Biochemist: The target is a lipocalin-like domain-containing protein from Marinomonas.

Target sequence: MNKLIGVGVLSVALSSGVQAAGVDFDGKWVLQDADSTQAKLDEAVENVAKEMNFFIRALARPVLKKQTQICNLWLLGLQEIQFQWQCDDAEADTISVTAKSDLLKVDEEDVEIFGTYQQTNDSVVVILESERGKRTNTWKQVGENELLYTAKLESEKLPTPLTWSLTYKK

Starting minibinder: MVSKEEIFDYLSKKLDMSRIKKVTKMNDEDNDLVFIRYKDENGKYKHYGVAFINGNAALAELEAPYEADGEIIYEK

Co-folded model of the target and the binder:
Amino acid sequence: MNKLIGVGVLSVALSSGVQAAGVDFDGKWVLQDADSTQAKLDEAVENVAKEMNFFIRALARPVLKKQTQICNLWLLGLQEIQFQWQCDDAEADTISVTAKSDLLKVDEEDVEIFGTYQQTNDSVVVILESERGKRTNTWKQVGENELLYTAKLESEKLPTPLTWSLTYKK
Amino acid sequence: MVSKEEIFDYLSKKLDMSRIKKVTKMNDEDNDLVFIRYKDENGKYKHYGVAFINGNAALAELEAPYEADGEIIYEK
């Protein structure tokens, strides 16, 4: 049922999709308003944690805070038939632009991580899904050289999704 | 501040100690937090947390591994 062929994707990549008639995600995006960022993320964590009982809340705060780890820099790139994203100096991640619940990797605890790539005129979405939960990463161009990064974390153990947004400039 | 002995005493009542792979202790102001990497009877990794607050304790299963920045007090 999957009619997409890697050859077709390669042809698009080779034909100068350089294009990017709409959005140019490639490059280095720098976090704006760093001084207020931690408070915003702490509020996001508290909005989820306040729905938990007293003891679980104490455990949840550091766990959720780790999930909201701030990237001061996003390095983004669409290279031929794959999209690459990198937070600061961490190892870069990649996904095929044709990925649709494709197995991306198996971690050290044998957890399978599946990825889906989506692109619109102004955004790229990478959905990472496993038995432990679902993380939706959205990079949306919202102005000239301005990028809105939104993350959404969902799992069975969370009473409500953990969501946060940060603005970056090129 | 809970001791290692108190922590392992609590865990022995809640979990199969032979299946614990790693125990990490973290102090968070007024709370002592403990994070456990566990391998269940089916060989599947599970992660637990314990909060010790004002002489009371509770255990919860966590959805994600927490590779705590605290002190590793057991690992095999």

Structural biologist: Every structure and outcome here is computed, and nothing rests on measurement.

Biochemist: In the first trial, are the binder swaps Asp28→Tyr and Asn56→Gly deleterious?

Structural biologist: No, they are predicted to be advantageous, and this design becomes the parent. On the first strand, Asp28 has no stable contact, while tyrosine lies against the target's helical Pro62, a good partner for an aromatic ring. Glycine gives up most of Asn56's contact with target Phe55, and binder Ala60 now meets target Ile56. Neither swap can be credited alone.

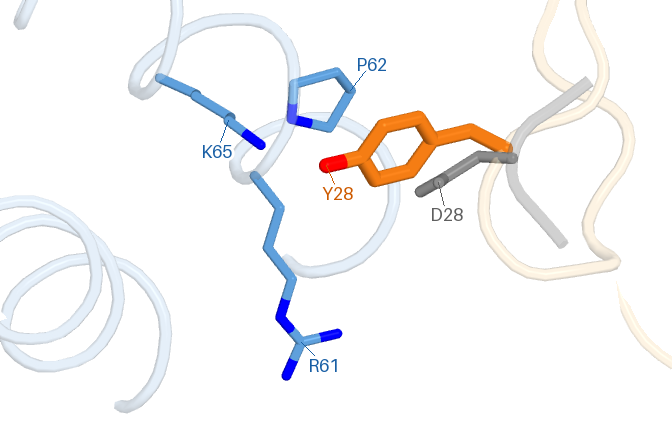
Asp28→Tyr near target Arg61, Pro62 and Lys65, with the old side chain gray, the new one orange and target residues blue. Here and below, any dashes link polar atoms that lie close in one sampled model; the text goes by what most predictions agree on, which may be fewer bonds.

Biochemist: Is Ile53→Gln an upgrade?

Structural biologist: No, a predicted downgrade. From the third strand, Ile53 touches both Phe54 and Phe55 of the target, but glutamine keeps only Phe55. A polar amide probably suits those rings less well.

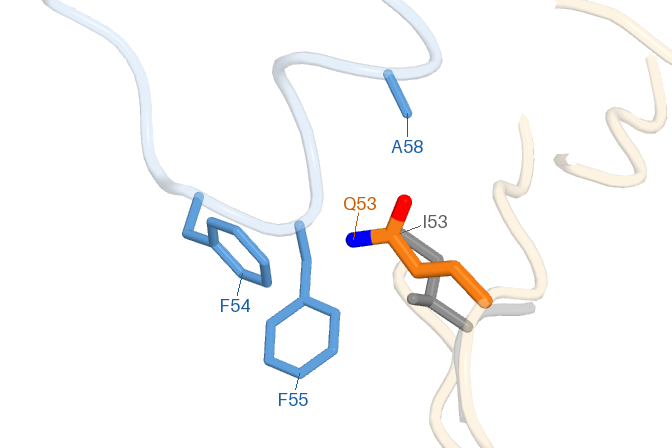
Ile53→Gln beside target Phe54, Phe55 and Ala58.

Biochemist: Should I worry that Phe35→Met might wreck binding?

Structural biologist: Binding is predicted to worsen, yes. Phe35, on the second strand, rests against target Leu59 and Val63, whereas methionine only grazes them and Pro62. A flexible chain seems a poor substitute for the broad ring.

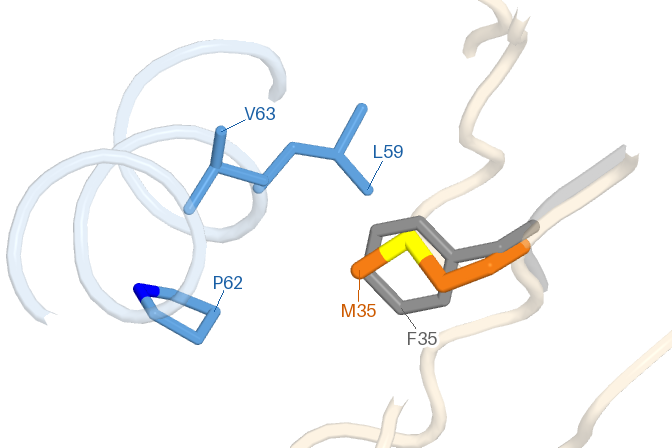
Phe35→Met with target Leu59, Pro62 and Val63.

Biochemist: Were the binder to carry Phe35→Arg, how would it fare?

Structural biologist: Likely far worse than the parent. Arginine loses target Leu59 and only brushes Val63. Binder His47 and Tyr66 also lose their packing against target Glu109 and Lys66, respectively. Putting a charge against a hydrophobic patch plausibly adds to the cost of losing the ring.

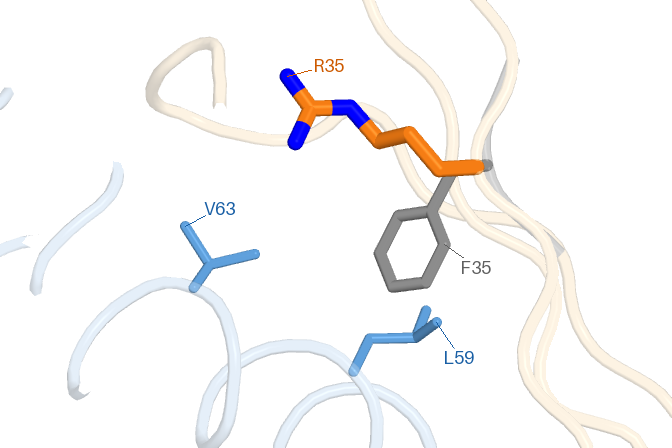
Phe35→Arg with target Leu59 and Val63.

Biochemist: Is the Glu63→Gln variant worth pursuing?

Structural biologist: Yes, it is predicted to bind better and becomes the parent. This loop residue touches target Ser155 and Lys157 either way, so the contacts don't explain the gain. The site may prefer an uncharged side chain despite the lysine.

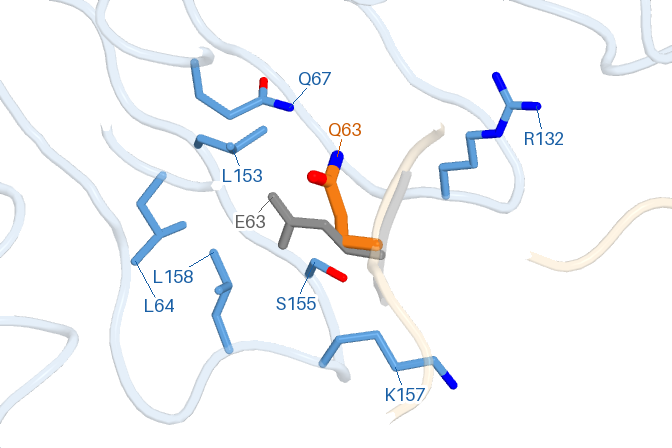
Glu63→Gln among target residues including Leu64, Ser155 and Lys157.

Biochemist: Is Leu33→Ile deleterious?

Structural biologist: Yes, in the prediction. From the second strand, Leu33 spans target Ala58, Leu59 and Pro62, while isoleucine reaches only Leu59. Binder Ala60 also loses target Ile56. The two side chains are isomers, so the position of the branch probably matters.

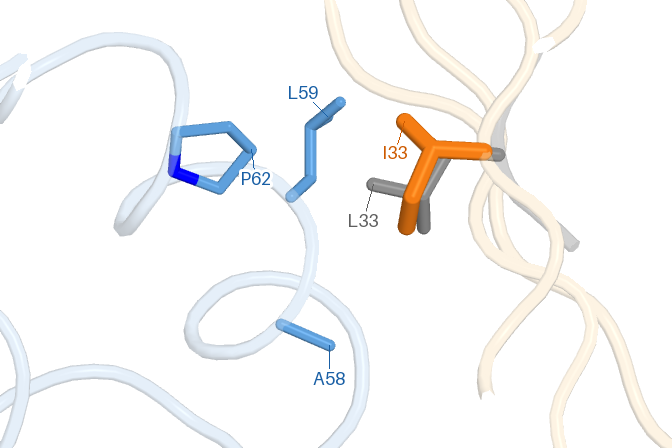
Leu33→Ile facing target Ala58, Leu59 and Pro62.

Biochemist: Would His47→Arg be an upgrade?

Structural biologist: No, it models as a downgrade. His47, on the third strand, lies against target Glu109 and hydrogen-bonds to it. Arginine forms a salt bridge there but also approaches target Arg132, and repulsion may outweigh that attraction. Arg132 trades contact with binder Pro65 for Gln63, and binder Ala60 loses target Ile56.

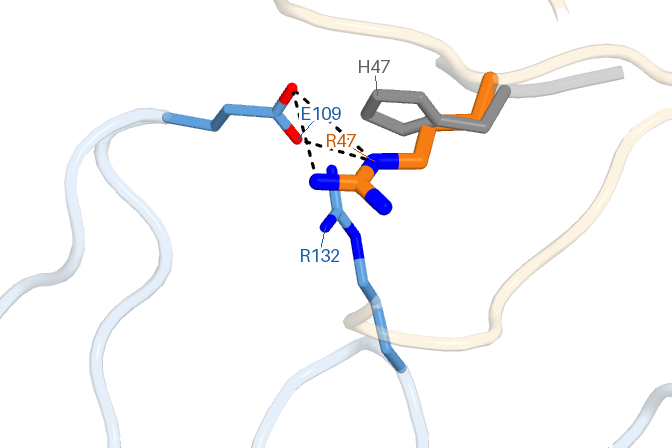
His47→Arg near target Glu109 and Arg132.

Biochemist: I'm worried about Gly56→Lys. Should I be?

Structural biologist: No, it seems to leave predicted binding alone, and the parent keeps glycine. On the fourth strand, lysine leans on target Phe55, which glycine hardly reaches, and binder Ala51 settles against that ring too. Extra contact here brings no evident benefit.

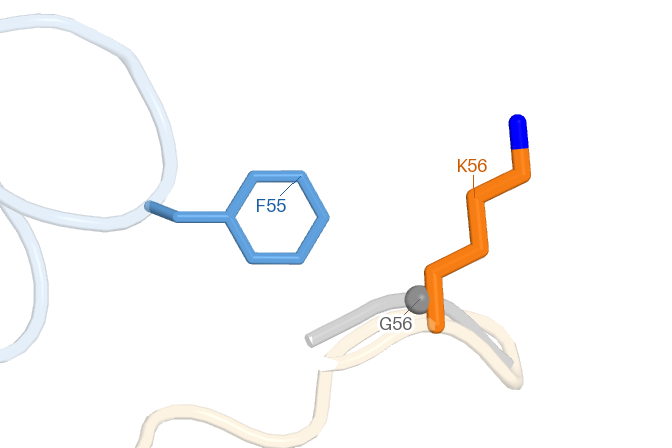
Gly56→Lys beside target Phe55.

Biochemist: How would a binder carrying Ala51→Gln and Leu62→Ile fare?

Structural biologist: Likely far worse than the parent. Ala51, on the third strand, skims target Phe55 and Leu59, and glutamine adds only a faint touch on Ala58. In the loop, Leu62 sits against target Leu59, but isoleucine merely brushes Val63. Binder Ile53 loses target Phe54, and binder Tyr66 loses target Lys66. Either swap could be disturbing the hydrophobic fit.

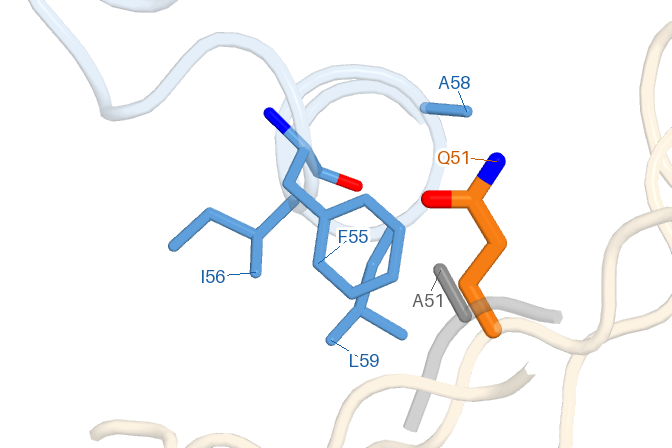
Ala51→Gln near target Phe55, Ile56, Ala58 and Leu59.

Biochemist: Is Phe35→Met with Gly56→Ala worth pursuing?

Structural biologist: No, it is expected to bind worse. Methionine again weakens contact with target Leu59 and Val63, and binder Met26 loses target Pro62. Alanine does meet target Phe55, and binder Asp69 gains a salt bridge to target Lys66. Since Met35 also hurts on its own, it is the likelier cause.

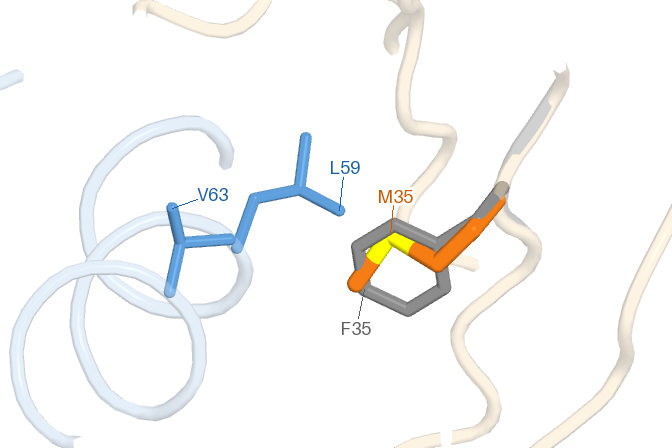
Phe35→Met with target Leu59 and Val63.

Biochemist: Are Arg37→Tyr and Ala51→Ile deleterious together?

Structural biologist: Yes, the predicted loss is large. On the second strand, tyrosine gives up Arg37's salt bridge to target Glu109 and finds no lasting partner. Isoleucine presses against target Ala58 instead of skimming Phe55 and Leu59, while binder Met26 and Ala60 lose target Pro62 and Ile56, respectively. Position 51 may have little room, though both of its swaps come with a second change.

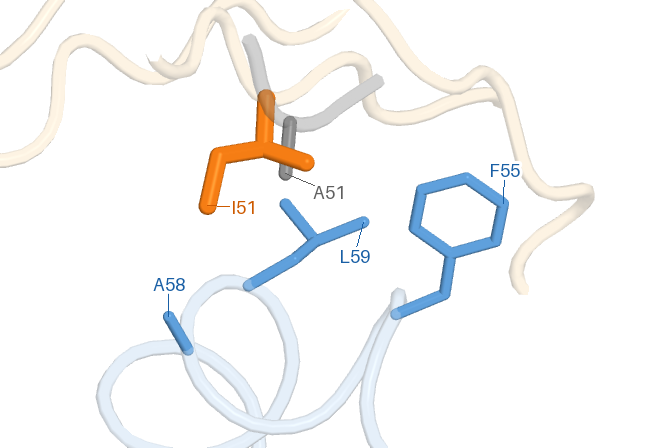
Ala51→Ile near target Phe55, Ala58 and Leu59.

Biochemist: Is Tyr45→Met with Gln63→Phe an upgrade?

Structural biologist: Yes, a predicted upgrade, and the new parent. Methionine keeps Tyr45's contact with target Glu109 from the third strand. Where glutamine touches Ser155 and Lys157, phenylalanine nestles among target Val63, Leu64, Gln67, Leu153, Lys157 and Leu158. Filling that largely hydrophobic pocket plausibly drives the gain, although the swaps aren't separated. The design improves even though binder Phe35 loses target Val63 and binder Arg37 loses its salt bridge.

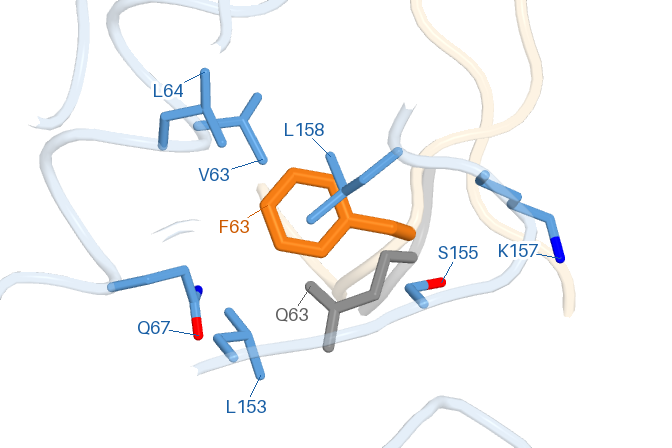
Gln63→Phe among target Val63, Leu64, Gln67, Leu153, Lys157 and Leu158.

Biochemist: Should I worry about Phe63→Tyr?

Structural biologist: Yes, binding is predicted to worsen. Tyrosine keeps most of the ring's neighbors but exchanges target Leu153 for Ser155. Its hydroxyl probably sits poorly at the nonpolar end of the pocket.

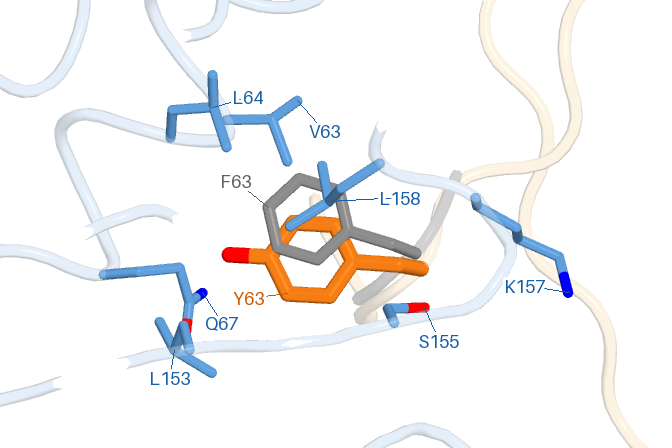
Phe63→Tyr with target residues including Leu153, Ser155 and Leu158.

Biochemist: Were the binder to carry Leu62→Trp and Phe63→Leu, how would it compare?

Structural biologist: Likely far worse than the parent. Tryptophan keeps target Val63 but leaves Leu59 for Met52 and Ala60. Leucine at 63 retains only target Lys157 and Leu158, suggesting an underfilled pocket, and binder His47 loses its packing against target Glu109. Regained contacts from binder Phe35, Arg37 and Ala51 don't compensate. The two swaps' contributions can't be told apart.

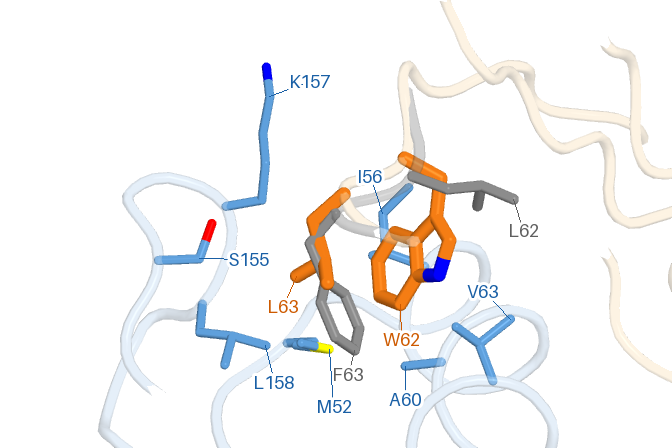
Leu62→Trp and Phe63→Leu near target Met52, Ala60, Val63, Lys157 and Leu158.

Biochemist: Is the variant with Leu62→His and Tyr66→Leu worth pursuing?

Structural biologist: No, it is predicted to bind far worse. Histidine loses target Leu59 and only skims Val63 and Lys157. Tyr66, in the same loop, covers target Pro62, Val63 and Lys66, while leucine keeps just Lys66. Binder Met26 and His47 lose packing too, though Phe63 adds target Ser155. Both swaps uncover the target's helical surface, so either could be responsible.

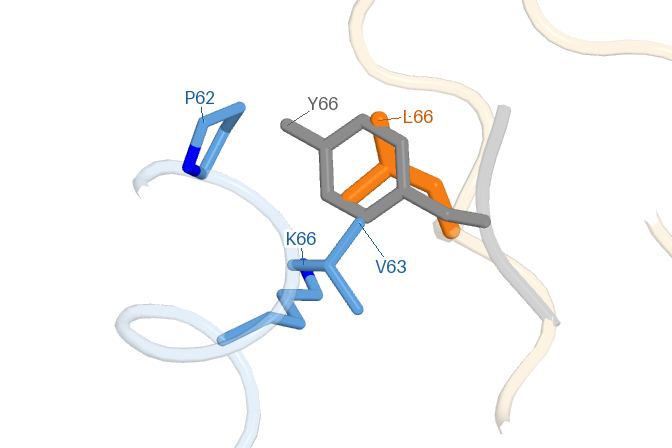
Tyr66→Leu facing target Pro62, Val63 and Lys66.

Biochemist: Are His47→Asn and Glu61→Tyr deleterious?

Structural biologist: Yes, strongly so in the prediction. Asparagine loses the hydrogen bond to target Glu109 and hardly reaches it. On the fourth strand, tyrosine loosens Glu61's contact with target Lys157 and removes a complementary charge. Binder Met26 and Leu62 also lose their contacts with the target's helical surface, despite gains at binder Arg37, Ala51 and Phe63. The cost can't be assigned to either swap.

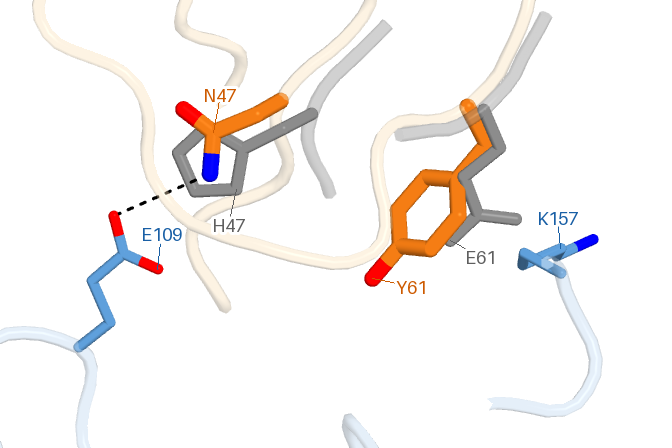
His47→Asn and Glu61→Tyr with target Glu109 and Lys157.

Biochemist: Which design comes out best overall?

Structural biologist: The one carrying Asp28→Tyr, Tyr45→Met, Asn56→Gly and Glu63→Phe, the last by way of glutamine. It is predicted to bind far better than the starting design, with a confidently modelled interface.

Final sequence: MVSKEEIFDYLSKKLDMSRIKKVTKMNYEDNDLVFIRYKDENGKMKHYGVAFINGGAALAELFAPYEADGEIIYEK

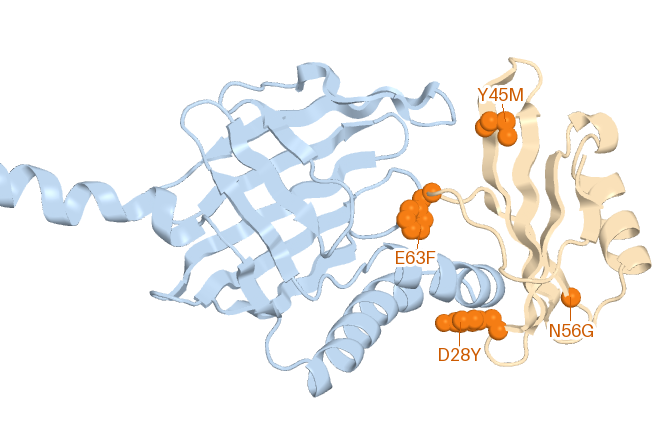
The final complex, with the target pale blue, the binder pale orange and side chains that differ from the start as orange spheres.

Biochemist: So what does this target want from a binder?

Structural biologist: The predictions favor close-fitting hydrophobic side chains along the target's helical surface from Phe54 to Val63. Binder Leu33, Phe35 and Ile53 each beat the replacements tried. Tyr28, a small Ala51, Leu62 and Tyr66 also look worth keeping, though that evidence comes from paired swaps. Binder position 63 does best with phenylalanine, filling the pocket by target Leu64, Leu153 and Leu158. At the polar edge, the models favor His47 for its hydrogen bond to target Glu109, while position 56 accepts glycine or lysine.

They argue against polar or charged groups at binder positions 35 and 53, a shifted branch at 33, a ring hydroxyl at 63, and an arginine at 47 that approaches target Arg132.